# Mutating a minibinder against an actinomycete metal-dependent hydrolase

The target is a metal-dependent hydrolase from Actinomycetes, possibly a single domain of it.

Target sequence: MSAYREGDRTVVLIPARMSKAEEQRWVTVMLDKLAAQESKRTLDDADLAERAGQLSAQYFDGRARPTSVRWVTNQNTRWGSCTPAEGSIRLSHRLQGMPDYVIDYVLAHELAHLLVPGHGPGFWRLLEAYPRTERARGYLEGVVAADRLPHVPAPD

Starting minibinder: SRIVVTVDTAALNPDPRAILLFMARAYDEFERLLDDPGADRVSHSMEDEDGQPISGTATVESRRGATVFVRLDLDIGGRPLVLDLELRKQQ

Co-folded model of the target and the binder:
Amino acid sequence: MSAYREGDRTVVLIPARMSKAEEQRWVTVMLDKLAAQESKRTLDDADLAERAGQLSAQYFDGRARPTSVRWVTNQNTRWGSCTPAEGSIRLSHRLQGMPDYVIDYVLAHELAHLLVPGHGPGFWRLLEAYPRTERARGYLEGVVAADRLPHVPAPD
Amino acid sequence: SRIVVTVDTAALNPDPRAILLFMARAYDEFERLLDDPGADRVSHSMEDEDGQPISGTATVESRRGATVFVRLDLDIGGRPLVLDLELRKQQ
């Protein structure tokens, strides 16, 4: 409800009748939002699709060809999912900001589902092509484990 | 009671703060263009927090439905800028 991008354009919603203090605050908030979107760039769906294509070419001989790859915000119990019949892949928004090798692992995992159903030996043998599987799994297990730790107030 | 402004993102780059401040203060002028089909130009002059003069003239180039397409000619402390804006009311 403020400012957002729409392709190459910016859409700004201007409230009626702001005081001087409200105007200054409004401008500051708008600048911060626009700068944050530019400098703290989250990967968009096009970035994921490009990365998925690169991973498929590099590790699966280009055979894994999804029809769509998207970020989703309603998926908090799984890092990624694949619907092989549709060729669709979804990654949880919670992966944003994690190291590239972790995001690449989740993408490679879901791409492998397009080629081999289930998590049997054939699936894991295929995923062995991705060299950082164990490191990425460790990272994600650490995130899950940290989420279950008791809250500890920050020291002064 | 909001006005929706759409602008090329790159058009903000020369001075995004001054442009946003001007648009906020020119709300009533933009509303006049939206409310009066016969209005074709409005102007507004102001100063920023540091006393820098900002003036602008918005000229209607075309209208399509509830959307007004405007050329905004700004002068920010003596530096001219031109922007193309789309204006409409938020329902």

Every structure and effect described here comes from a computer model, not from a measurement.

## Step 1: R2K+I3V+L12Y+E49K

On the binder's first strand, R2 lies against the target's L13 and I14, and I3 makes a backbone hydrogen bond with I14. The binder's L12, in helix 1, touches target T10, and its loop residue E49 touches target Q24.

Together, the mutations are predicted to diminish binding, so the parent sequence stays. K2 and V3 keep the old contacts, but Y12 and K49 only graze the target. Looser packing at those two sites may be the cost.

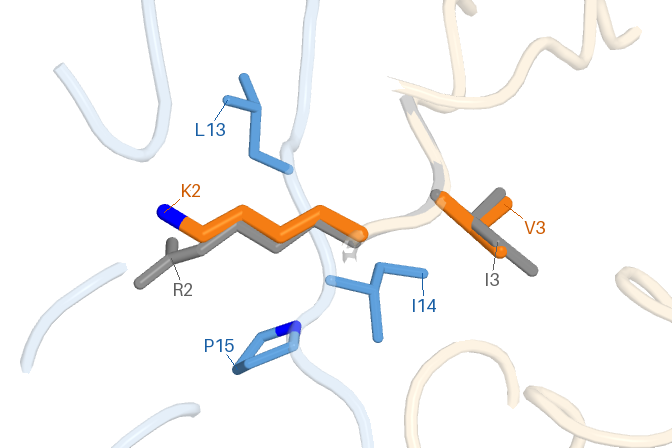
R2K and I3V near target L13, I14 and P15, with old side chains in gray, new ones in orange and target residues in blue. Throughout, dashed lines are the polar contacts of just the one model drawn; only those that persist from model to model count as bonds in the text.

## Step 2: S1Y+T6R+R17V+L21G

The binder's S1 bonds backbone to backbone with target A16, and T6 rests on target R9. In binder helix 2, R17 covers target V27 and L31, and L21 also meets V27.

This set is predicted to be very harmful and is dropped. The model cannot place the binder with confidence. Possible causes include an arginine beside the target's positive R9 and a glycine that removes packing and loosens the helix.

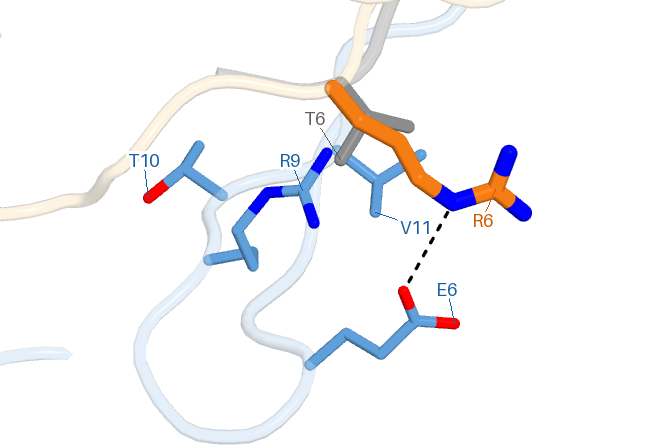
T6R beside target E6, R9, T10 and V11.

## Step 3: V5I+L12D+A24F+E86F

Binder V5 pairs with the backbone of target V12 and touches I14. Binder L12 meets target T10, A24 sits against target W26, and E86 forms a salt bridge with target R9.

These mutations are predicted to diminish binding sharply and are discarded. No reliable pose emerges. Phenylalanine may be too large for alanine's place, though any of the four could contribute.

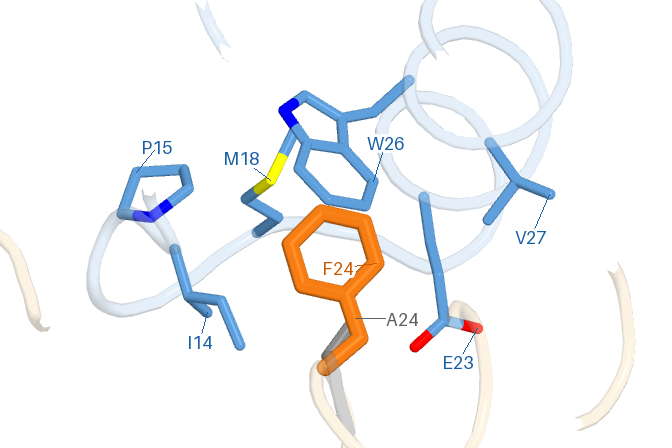
A24F among target I14, P15, M18, E23, W26 and V27.

## Step 4: R25H

R25, in binder helix 2, leans on target E23 and forms a salt bridge with it.

Histidine is predicted to be harmless, but with no gain the parent sequence stands. H25 still touches E23 and hydrogen-bonds to it, which suggests that a full positive charge is unnecessary.

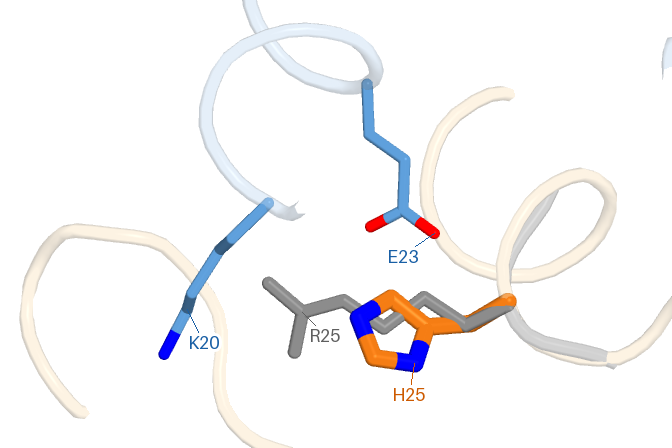
R25H with target K20 and E23.

## Step 5: R25Q

Glutamine now replaces the same binder arginine, the salt-bridge partner of target E23.

Predicted binding is about unchanged, and the mutation is not kept. Q25 also packs against E23 and hydrogen-bonds to it, so a neutral donor seems sufficient.

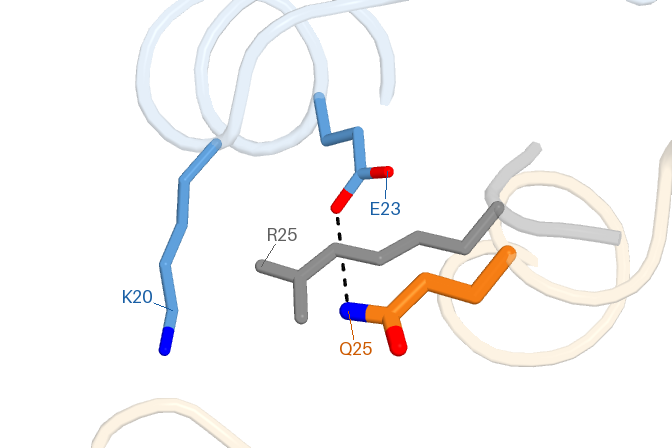
R25Q with target K20 and E23.

## Step 6: R17Y

Binder R17 lies across V27 and L31 on the target's helix.

The swap is predicted to be harmless, and the parent sequence remains. Y17 covers the same pair, although binder P16 loses target L31 and binder L20 loses target W26. A ring can probably supply the same nonpolar surface as arginine's stem.

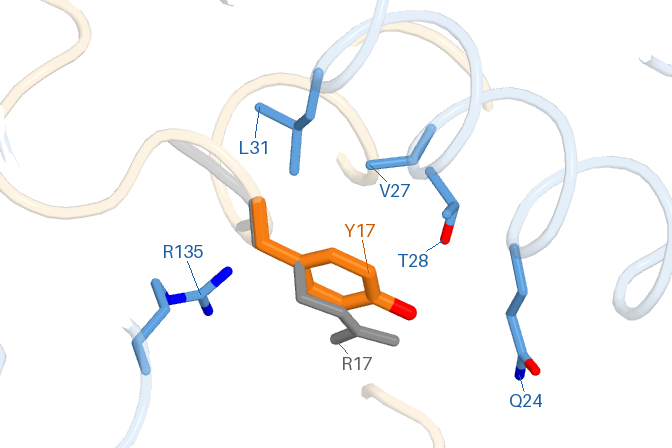
R17Y near target Q24, V27, T28, L31 and R135.

## Step 7: V5L+V7W+T9Y+Y27W

Binder V5 and V7 pair with the backbone of target V12 and T10. Binder T9 hydrogen-bonds to target D8 and T10, while Y27 rests on target I14, P15 and A16.

The combination is predicted to be harmful and is left behind. The strand pairing survives and contacts are added: W7 packs against target T10 and V12, Y9 reaches target R5, R9, E38 and D100, and W27 bonds to the I14 backbone. However, threonine's bonds to T10 disappear, as do the contacts of binder R2 with I14 and binder L12 with T10. The larger side chains may disturb a close fit.

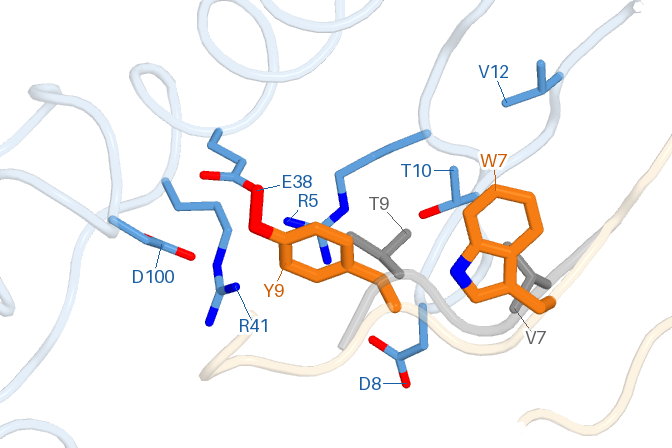
T9Y and V7W with target R5, D8, T10, V12, E38, R41 and D100.

## Step 8: P14R+R25H+E49A+E61L

Binder P14, in helix 1, and E61, in strand 3, have no stable target contact. R25 holds its salt bridge to target E23, and E49 touches target Q24.

This group is predicted to boost binding, and all four mutations enter the parent sequence. H25 rests against E23, A49 just brushes Q24, and R14 and L61 make no lasting contact, so contacts do not explain the gain. R25H alone was neutral, which hints at the other mutations or their combination.

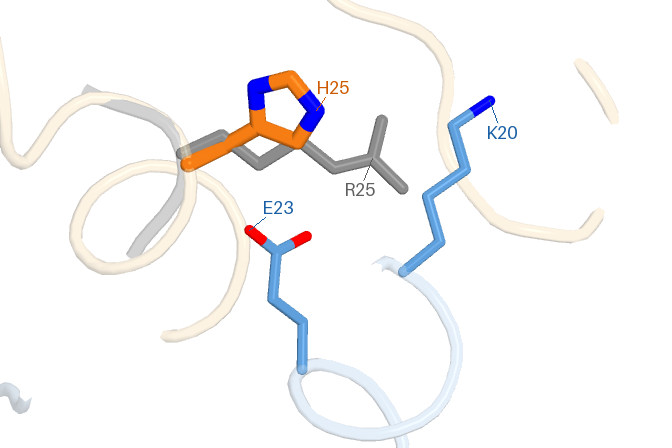
R25H next to target K20 and E23.

## Step 9: E86S

E86, on binder strand 5, forms the salt bridge with target R9.

Serine is predicted to be harmless here and is not adopted. S86 has no persistent target contact, so the bridge appears dispensable.

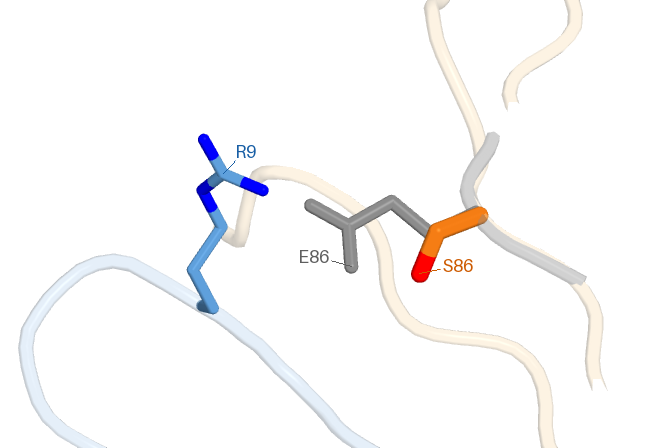
E86S with target R9.

## Step 10: R2Q+L20A+L21K+A24N

Binder R2 touches target L13 and I14. In helix 2, L20 nestles among target V12, W26, V27 and L31, L21 meets V27, and A24 meets W26.

The prediction is a large loss of binding, and the parent sequence is retained. The binder's position becomes uncertain. Making this helix face smaller or more polar plausibly undoes its hydrophobic packing.

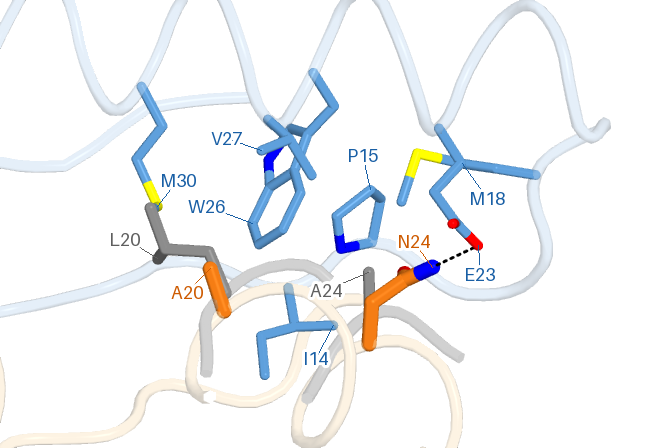
L20A and A24N with target I14, P15, M18, E23, W26, V27 and M30.

## Step 11: E86D

This mutation shortens the binder's acidic partner for target R9.

It is predicted to be harmless and is not carried forward. D86 keeps the salt bridge, and binder T9 gains a contact with target R5. Since serine does about as well, the bridge probably adds little.

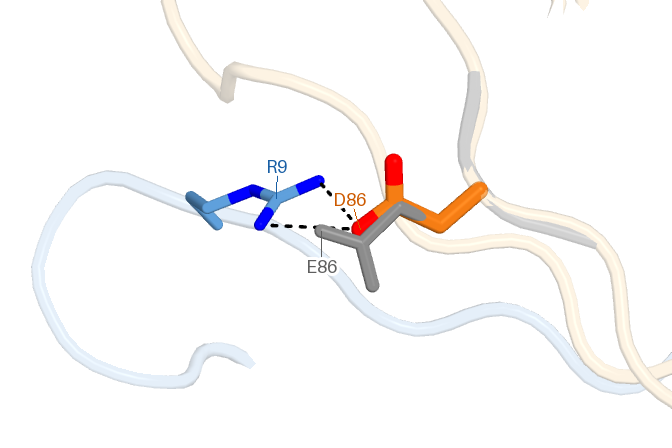
E86D with target R9.

## Step 12: H44R

H44 sits on binder strand 2, without any regular target contact.

Arginine is predicted to be helpful and joins the parent sequence. R44 makes no regular contact either, leaving the gain unexplained. An effect on the binder's own fold or charge is possible.

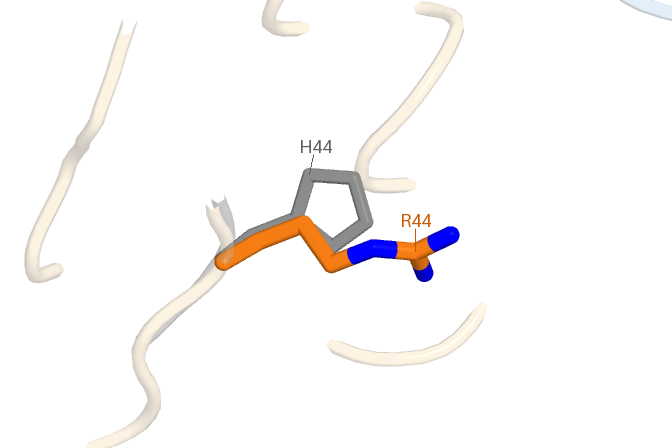
H44R, with no target residue near enough to draw.

## Step 13: V4S+L20Y+L21N+A49I

Binder V4 grazes target V11, V12 and L13, and A49 grazes target Q24. Binder L20 fills the patch of target V12, W26, V27 and L31, while L21 spans target E23, Q24 and V27.

The set is predicted to diminish binding greatly and is set aside. S4 remains peripheral, I49 packs against Q24, and Y20 extends to target M30 and L34, but N21 keeps only V27. Tyrosine may crowd the patch, or asparagine may cover it poorly; this step cannot separate them.

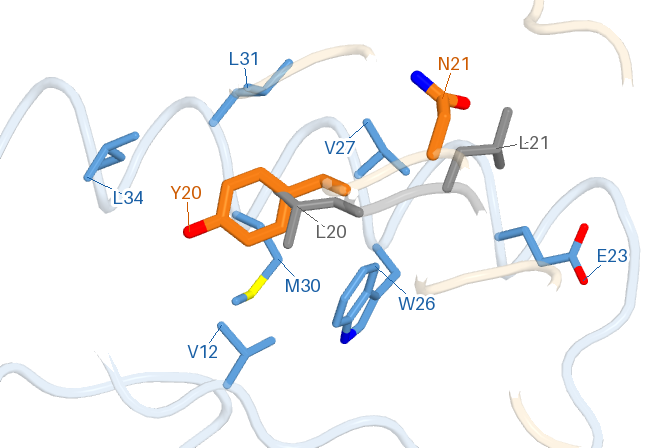
L20Y and L21N with target V12, E23, W26, V27, M30, L31 and L34.

## Step 14: H25Y

In the current parent sequence, H25 touches target E23 and hydrogen-bonds to it.

Tyrosine is predicted to be very harmful, so histidine stays. Y25 lies against target K20 and E23 without the hydrogen bond, and binder L21 loses its E23 contact. Arginine, histidine and glutamine can all bond to E23, whereas tyrosine's long, rigid side chain may hold its hydroxyl out of position.

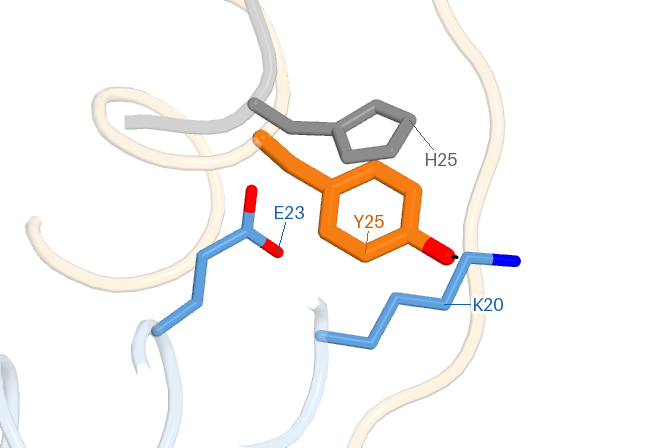
H25Y with target K20 and E23.

## Step 15: A24E

Binder A24 presents only a methyl group to target W26.

Glutamate is predicted to diminish binding steeply and is rejected. E24 presses against target I14, M18, E23 and W26, and binder M23 newly touches target V12 and I14. Crowding is a likely cause, perhaps compounded by repulsion from the negative E23.

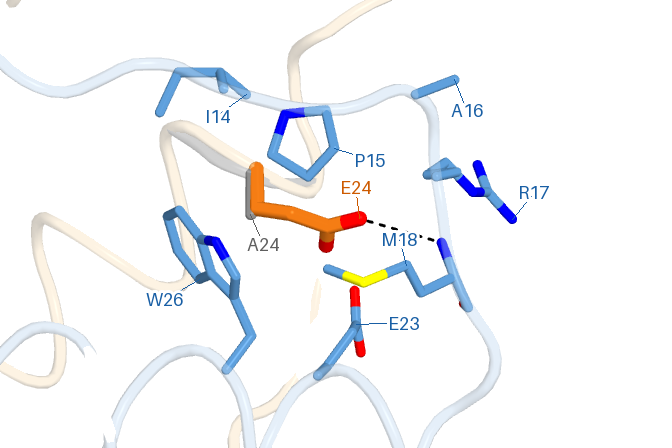
A24E with target I14, P15, A16, R17, M18, E23 and W26.

## Step 16: A24L

The same binder alanine, facing target W26, now becomes an uncharged leucine.

This is predicted to be strongly harmful, and alanine remains. L24 contacts target P15, M18, E23 and W26, while binder M23 again meets V12 and I14 and binder L21 loses E23. With both acidic and hydrophobic replacements faring badly, size looks like the shared problem.

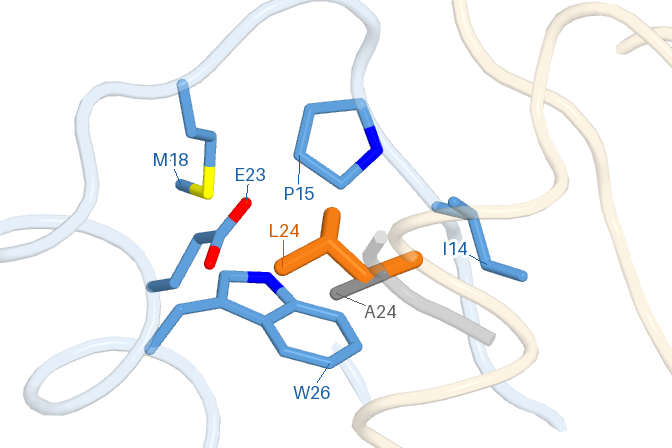
A24L with target I14, P15, M18, E23 and W26.

## Step 17: L20N

Binder L20 links V12 on the target's strand with W26, V27 and L31 on its helix.

Asparagine is predicted to diminish binding severely and is not kept. Of those partners, N20 retains only V27, and a new bond from binder T9 to target R5 does not compensate. A polar amide is probably a poor filler for this greasy patch.

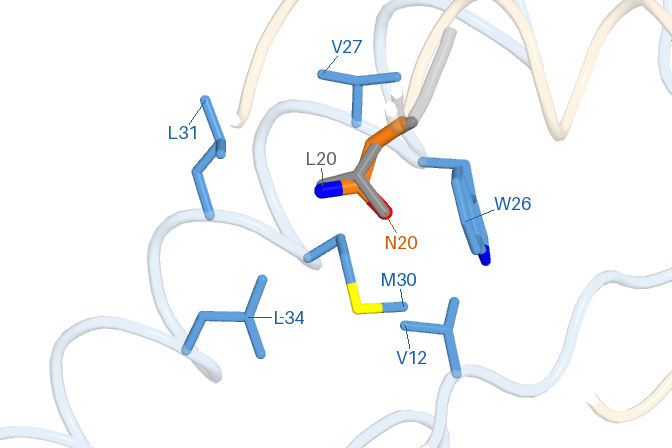
L20N with target V12, W26, V27, M30, L31 and L34.

## Step 18: V7A+D8S+L21Y+Y27E

Binder V7 pairs with the backbone of target T10, and binder D8 skims the target's D8 and R9. L21 touches target E23, Q24 and V27, and Y27 covers target I14, P15 and A16.

These mutations are predicted to be very harmful and are dropped. A7 keeps the backbone bond and S8 stays marginal, but Y21 loses E23 and E27 holds only I14. Trading an aromatic cover for a charge may matter, though it is not tested alone.

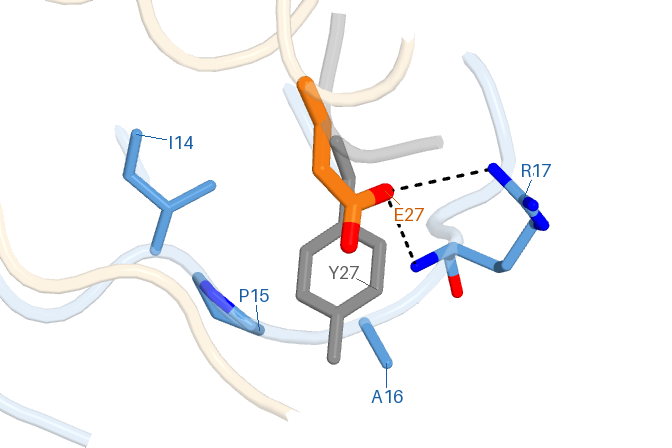
Y27E with target I14, P15, A16 and R17.

## The final design: P14R+R25H+H44R+E49A+E61L

The best design combines steps 8 and 12. It is predicted to bind far better than the start, with a confidently modelled interface.

Final sequence: SRIVVTVDTAALNRDPRAILLFMAHAYDEFERLLDDPGADRVSRSMEDADGQPISGTATVLSRRGATVFVRLDLDIGGRPLVLDLELRKQQ

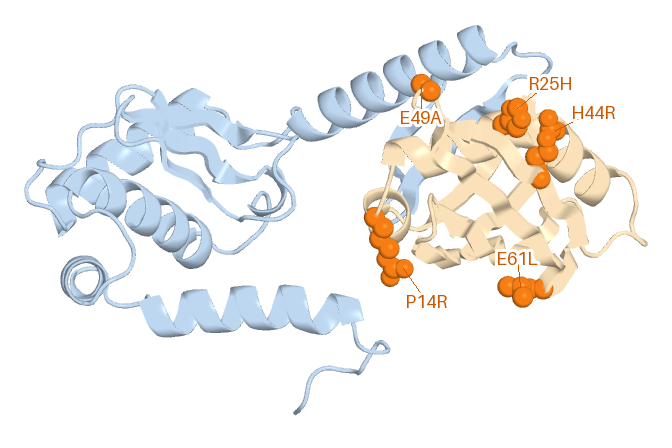
The final complex, with the target in pale blue, the binder in pale orange and the side chains that differ from the start as orange spheres.

## What this target wants

The predictions favor a binder strand that pairs with the target's strand. Binder I3, V5 and V7 bond to the backbone of target I14, V12 and T10, and binder T9 caps the run at D8 and T10. A bulkier set of side chains that included positions 5, 7 and 9 fared worse despite adding contacts.

On binder helix 2, they favor leucine at 20 for the patch around target W26, a small alanine at 24, and a well-placed donor for target E23 at 25: histidine, glutamine or arginine. L21 and Y27 appear worth keeping as nonpolar cover, although they were only changed in groups. Position 17 accepts arginine or tyrosine, and the salt bridge at 86 looks optional.

The changes to avoid, by these predictions, are a polar residue at 20, a larger one at 24 and tyrosine at 25. The computed gains came without added contacts, one of them from R44 alone, so positions away from the interface also deserve attention.